The starting design is a nanobody against a BON domain-containing protein from Ensifer.

Target sequence: MVLIAPDGGRPQERSADAAALLASIRCAVSSETTFDTGGLCFRLLGDVVIIEGVLRERDASDTIRRIAEEIAGAERVIVRIGCPLDLPEAK

Starting nanobody: DVQLVESGGGLVQAGGSLRLSCAASGFTFNTPMLYWGRQAPGKGREWVSGILIRSSATAYASSVKGRFTISRDNAKNTLYLQMNNLKPEDTALYYCARLVYVPSRRSHESYWGQGTQVTVSS

Folding the sequences together gives this model.
Amino acid sequence: MVLIAPDGGRPQERSADAAALLASIRCAVSSETTFDTGGLCFRLLGDVVIIEGVLRERDASDTIRRIAEEIAGAERVIVRIGCPLDLPEAK
Amino acid sequence: DVQLVESGGGLVQAGGSLRLSCAASGFTFNTPMLYWGRQAPGKGREWVSGILIRSSATAYASSVKGRFTISRDNAKNTLYLQMNNLKPEDTALYYCARLVYVPSRRSHESYWGQGTQVTVSS
């Protein structure tokens, strides 16, 4: 039965695609912000996207989280971005 | 189900242009992003450009930024990729894809069409 399936067209392919997910989020973050996000690291842990880095832009975390959640889904993004401008040791 | 059918590929000389089309049959209401990817012979798949469905925000891989433009015609349910200043290294099978979250597998998965061949000669 399975060996006789029609050959008239290929079924649409699918697969788990962590690389495409992370690339899409990285590119959306860089495209939708006005500051440099090139220093950020993006990785997937289970079904949670983790975005880490240090940026000099205040309040960057909220902006980046909103953008990433539009792609990954609510509550599936963790953002760990430090800002040296908020640290007292910067003097 | 959404079906994705790419067209517009072909043979072109370096410096030339092509416009790819992706007809999406059905509505993609559970898709946060539609995107173009490509696969050159002997290499893995490379994400090229995407567009967010809700906001229409666009993004590009660095290798194509400034040369390629993604766009969408909502009335025709069609995704486009305008490719200008083509180089031999752009030679690949180009496919459009949709990224979705599949709750039962706790996984983000891509669904893509059969692709359209782009060959850039020098």

Residues are numbered sequentially along each chain, not by an antibody scheme. All structures and effects on binding come from computation rather than experiment.

The nanobody lies across a target helix, with its Y35, L99, M33 and A59 against target A20, L21, S24 and C27, respectively, and framework W47 alongside. Binder P32 and L52 meet target I71. In CDR3, Y101 hydrogen-bonds to target D47, and S110 to target D17.

## Variant 1: positions 33 and 99

M33Q with L99E is predicted to be very harmful. Originally, M33 rests on target S24 and L99 on target L21. The variant has no reliable pose, plausibly because a charged glutamate is a poor partner for leucine.

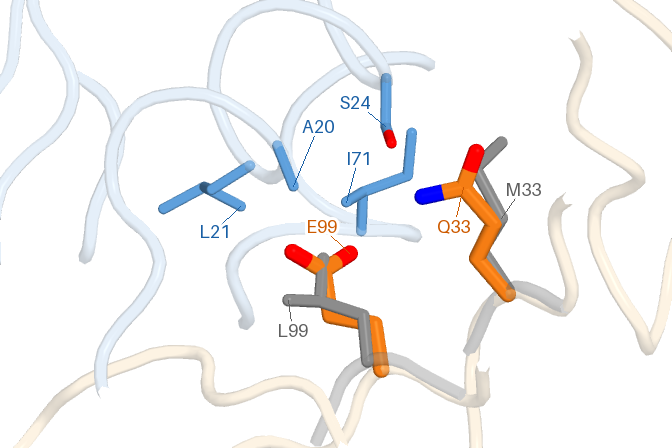
L99E and M33Q on the earlier pose near target L21 and S24, with old side chains gray, new ones orange and target residues blue. Throughout, dashed lines are the polar contacts of just the one model drawn; the text counts only contacts that most of the models share.

## Variant 2: positions 35, 52 and 110

Y35T, L52H and S110Y are together expected to hurt. They replace side chains touching target A20, I71 and D17, respectively. Reduced hydrophobic packing may matter, but the new arrangement is uncertain.

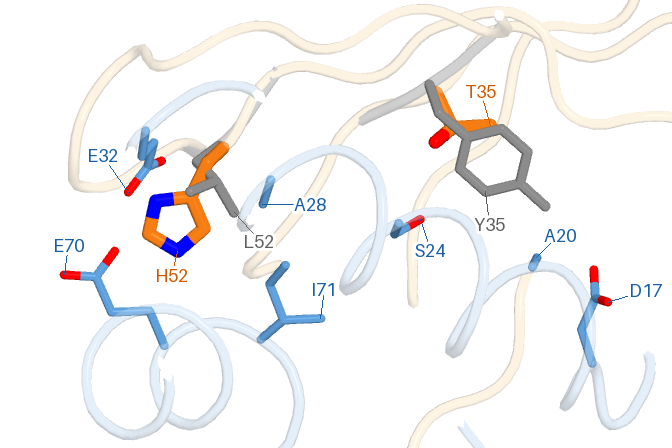
L52H and Y35T on the earlier pose, near target A20 and I71.

## Variant 3: positions 33 and 107

Combining M33N and S107Y is predicted to diminish binding. Residue 33 moves from target S24 to I71, and Y107 reaches target R14. As the nanobody shifts, its R45 gains a salt bridge to target D17, but P32 leaves target I71. The gains apparently do not repay the losses.

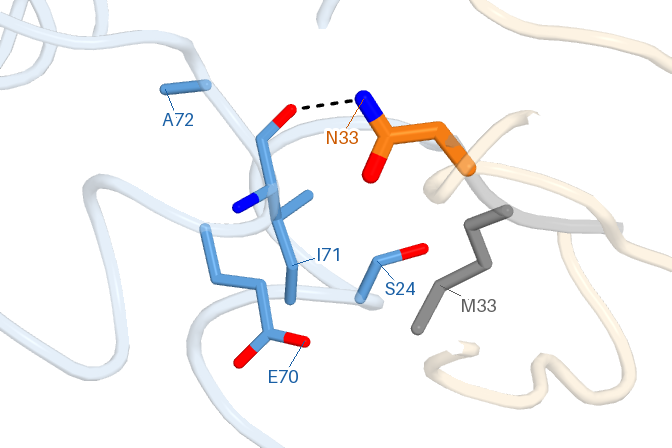
M33N beside target S24 and I71.

## Variant 4: positions 35 and 106

Y35R plus R106L is expected to hurt badly. Y35 sat against target A20, while R106 only grazed target D47. No dependable pose emerges; one possible cause is placing arginine's charge against a small nonpolar residue.

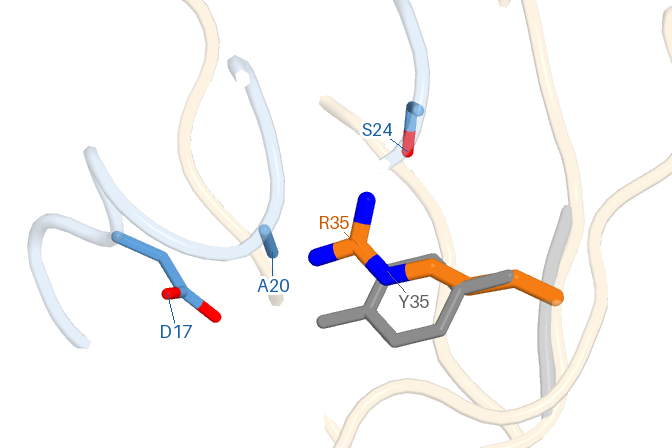
Y35R on the earlier pose, near target D17, A20 and S24.

## Variant 5: positions 105 and 110

The swaps R105S and S110R are predicted to diminish binding sharply. R105 was peripheral, whereas S110 hydrogen-bonded to target D17. Arginine may be too long to replace serine comfortably, though the model cannot place this variant with confidence.

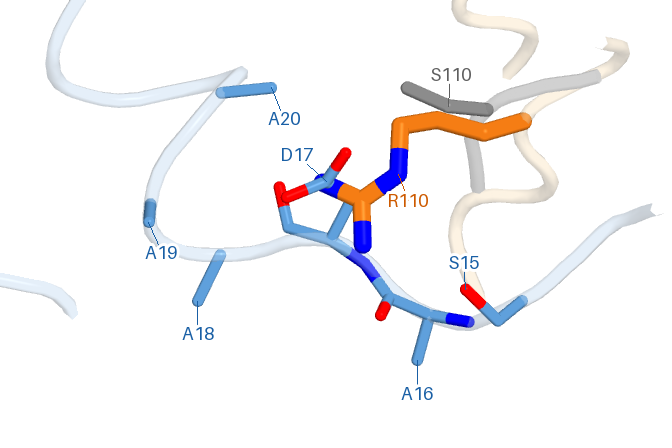
S110R on the earlier pose, near target D17 and A20.

## Variant 6: positions 33, 101 and 110

Together, M33H, Y101F and S110R are predicted to be harmful. H33 gains a hydrogen bond to target S24, and R110 replaces serine's bond to target D17 with a salt bridge. F101, lacking a hydroxyl, loses the hydrogen bond to target D47. The new polar contacts may not cover the cost of shedding water.

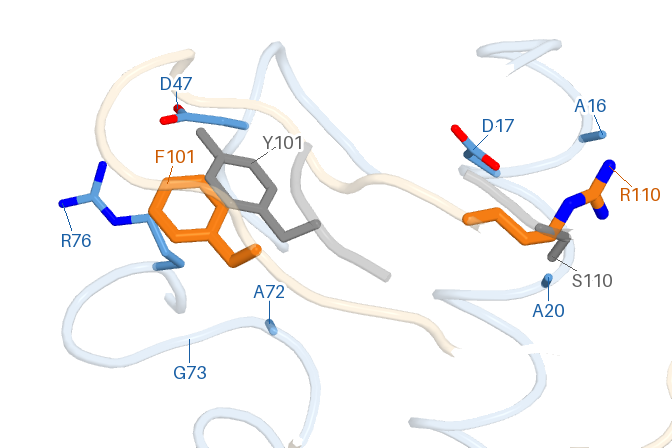
S110R and Y101F with target D17, D47 and R76.

## Variant 7: positions 33, 59 and 101

M33I, A59I and Y101W are predicted to boost binding, and this becomes the working design. The larger I59 covers target A28 as well as C27. W101 lies against target D47 and R76 without tyrosine's hydrogen bond, while I33 makes little contact. Broader packing may explain the gain, though no swap is tested alone.

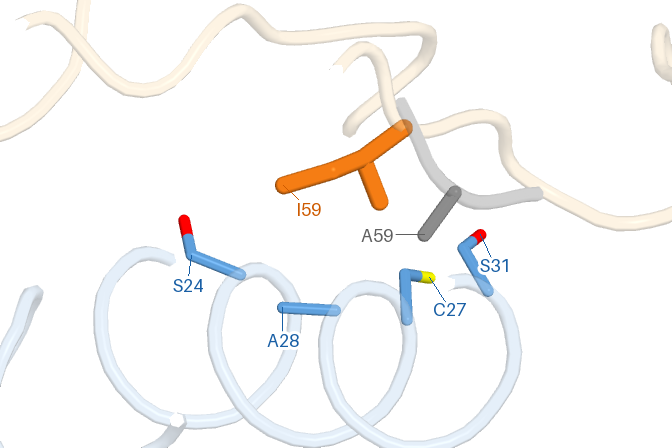
A59I beside target C27 and A28.

## Variant 8: positions 35, 106 and 110

Y35E, R106D and S110K are expected to hurt severely. In the working design, Y35 and S110 only brush the target, but R106 forms a salt bridge with target D47. Aspartate would probably turn that attraction into repulsion. No trustworthy pose is found.

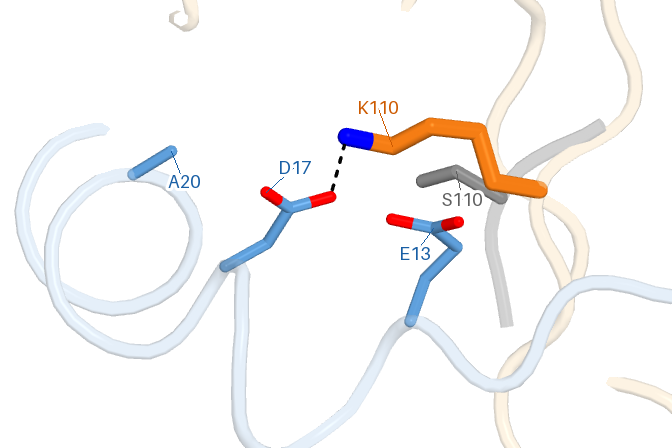
S110K with target E13, D17 and A20.

## Variant 9: positions 58, 101 and 110

The set T58V, W101Y and S110T is predicted to be helpful, and all three carry forward. In a shifted pose, T110 touches target A20, perhaps through its added methyl group, and makes a backbone hydrogen bond with target S15. Y101 regains its bond to target D47, while residue 58 stays marginal.

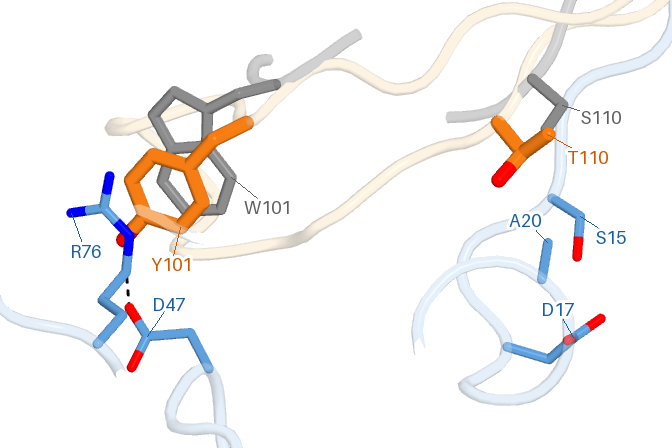
S110T and W101Y with target S15, A20, D47 and R76.

## Variant 10: positions 32, 108 and 110

Introducing P32L, H108W and T110S is predicted to diminish binding. W108 extends to target L44 and R76, and S110 hydrogen-bonds to target D17. However, L32 nearly loses target I71, and binder W47 and S55 lose hydrogen bonds to target S24 and E70. Local gains seem to cost fit elsewhere.

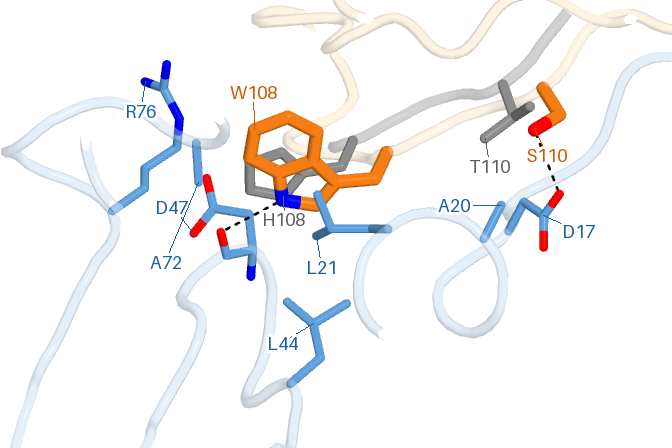
H108W and T110S with target D17, L21, L44 and R76.

## Variant 11: positions 35 and 101

Y35F with Y101W is expected to help, and both join the working design. Residue 35 makes little contact before or after, and W101 keeps the packing on target D47 and R76 but gives up a hydrogen bond.

The likelier explanation lies in the framework. The pose shifts so that binder R45 and W47 pair backbone to backbone with target I4 and V2, much as neighbouring strands do, while E46 meets target M1. Which swap allows this is unresolved.

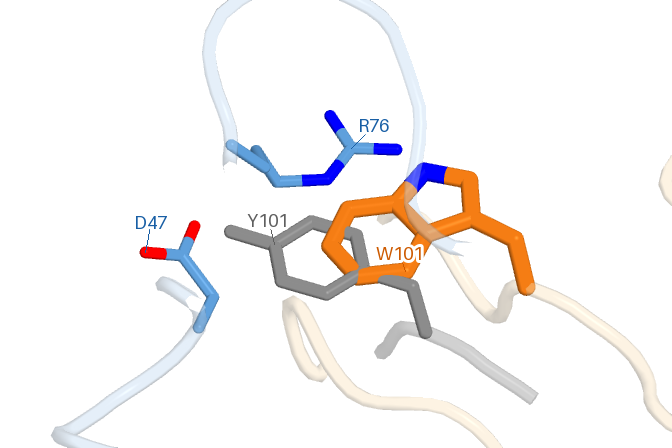
Y101W with target D47 and R76.

## Variant 12: positions 59, 99 and 101

I59G, L99V and W101V are predicted to be harmful. Glycine largely gives up the packing on target C27, A28 and S31. Residues 99 and 101 leave target L21, D47 and R76 for I71, and the framework's backbone pairing disappears. The smaller side chains may be unable to hold the earlier pose.

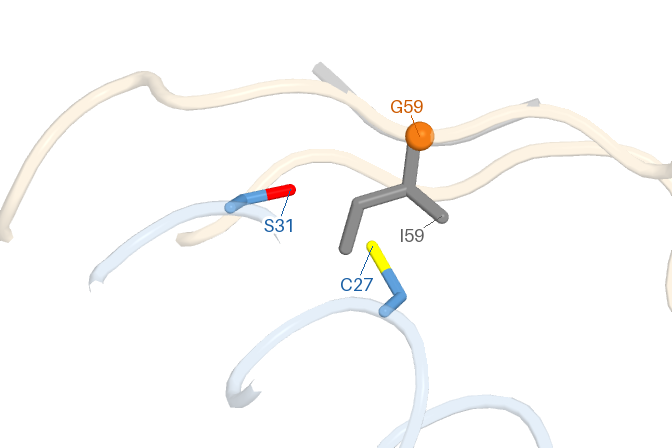
I59G near target C27 and S31, with the old binder laid onto the new pose.

## Variant 13: positions 55, 106 and 110

S55R, R106S and T110P are predicted to diminish binding greatly. Residue 55 trades hydrogen bonds with target E70 for a salt bridge with target E32. S106 loses the salt bridge to target D47, and P110, which has no amide hydrogen, lacks threonine's backbone bond to target D17. The shifted framework also releases target V2 and I4.

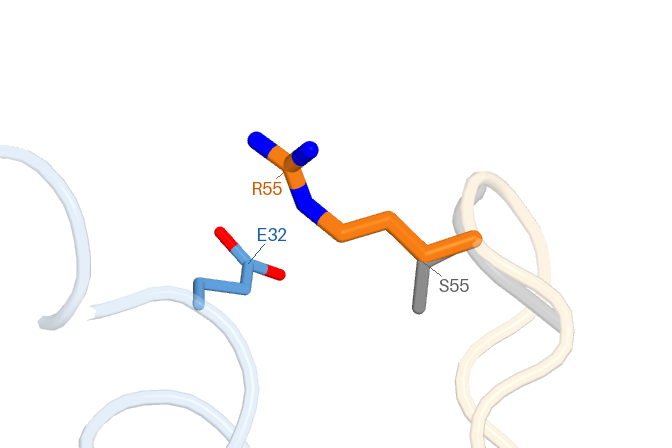
S55R and target E32, with the old binder laid onto the new pose.

## Variant 14: positions 52 and 55

Pairing L52D with S55R is expected to hurt considerably. L52 lay against target E70 and I71, and S55 hydrogen-bonded to that same glutamate. The new pose is uncertain, but aspartate probably suits neither an acidic neighbour nor a hydrophobic one.

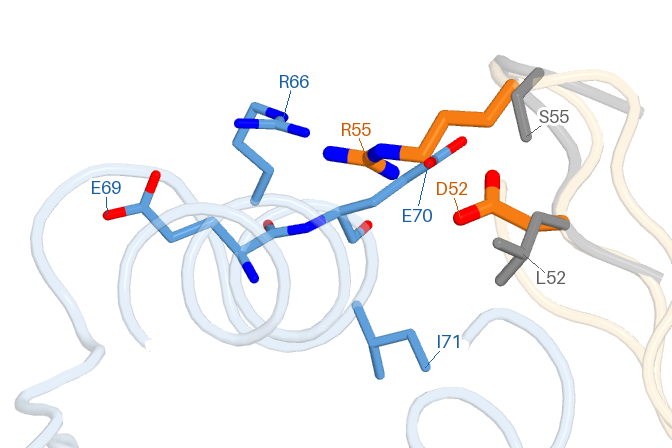
S55R and L52D on the earlier pose, near target E70 and I71.

## Variant 15: positions 35 and 109

F35S and E109T are predicted to be very harmful. Both original residues scarcely reach the target, and the variant has no convincing pose, so contacts do not explain the result. The ring at 35 might support neighbouring binder side chains.

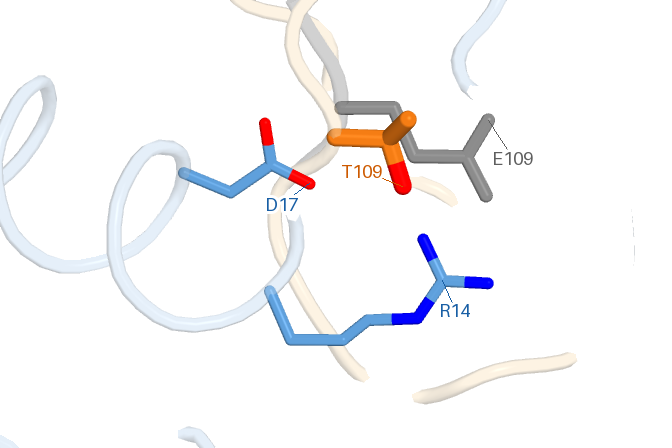
E109T with target R14 and D17.

## Variant 16: positions 32, 35 and 59

P32Y, F35Y and I59F are expected to hurt greatly. Y32 still meets target I71, and Y35 gains a hydrogen bond to target D17, but the nanobody sits differently. Residue 59 keeps target C27 while exchanging A28 and S31 for A23 and S24. The added bulk may not fit the earlier arrangement.

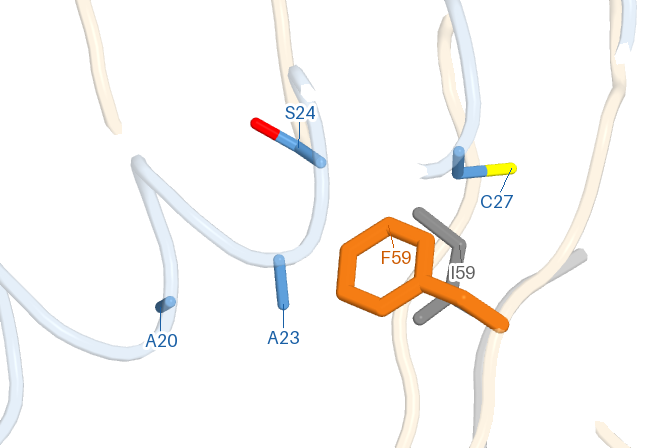
I59F near target A23, S24 and C27, with the old binder laid onto the new pose.

## Variant 17: positions 59 and 99

I59E with L99R is predicted to diminish binding steeply. I59 covered target C27, A28 and S31, and L99 touched target L21. No reliable pose remains, plausibly because both swaps bring charge to largely nonpolar patches.

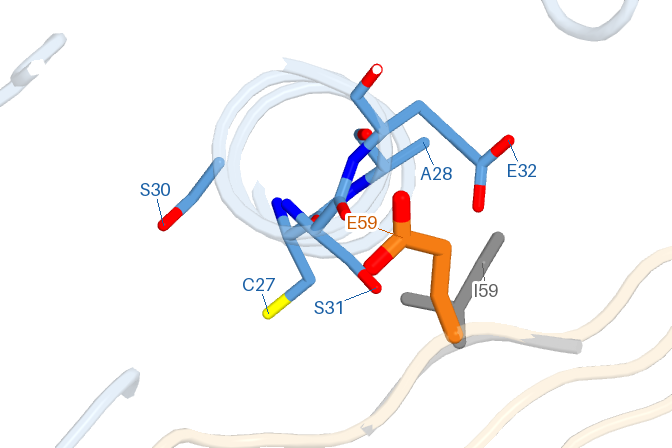
I59E on the earlier pose, near target C27, A28 and S31.

## The resulting design

Variant 11 is the best overall and is predicted to bind far better than the start. It carries M33I, Y35F, T58V, A59I, Y101W and S110T.

Final nanobody: DVQLVESGGGLVQAGGSLRLSCAASGFTFNTPILFWGRQAPGKGREWVSGILIRSSAVIYASSVKGRFTISRDNAKNTLYLQMNNLKPEDTALYYCARLVWVPSRRSHETYWGQGTQVTVSS

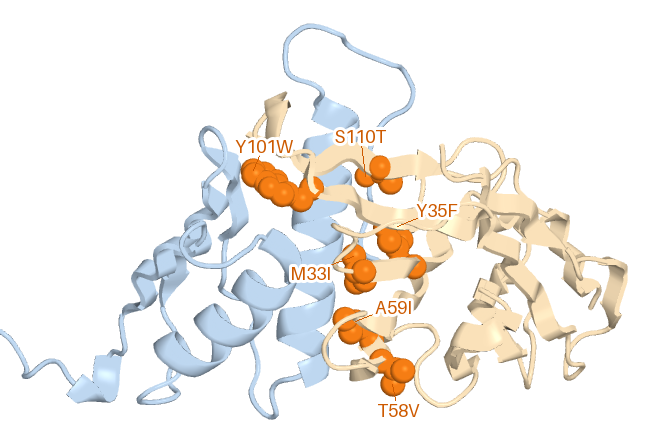
The final complex, with the target pale blue, the binder pale orange and side chains that differ from the start as orange spheres.

## What the target wants

The predictions favor medium-sized hydrophobic side chains against the target's helices: I59 on target C27, A28 and S31, L99 on target L21, and P32 and L52 on target I71. The framework contributes too, with W47 covering target A23, S24 and C27 and joining R45 in backbone pairing with the target's N-terminal segment.

Around this core, they favor an aromatic residue at 101 against target D47 and R76, a positive charge at 106 for target D47, and compact polar residues at 55 and 110 near target E70 and D17. H108 adds packing on target L21 and A72. Position 35 fares best as an aromatic, despite little direct contact in the final pose.

Because the swaps came in groups, these preferences are inferences. The predictions disfavor charge at 35, 52, 59 or 99, long side chains at 55 or 110, and new local contacts that come at the expense of the surrounding interface.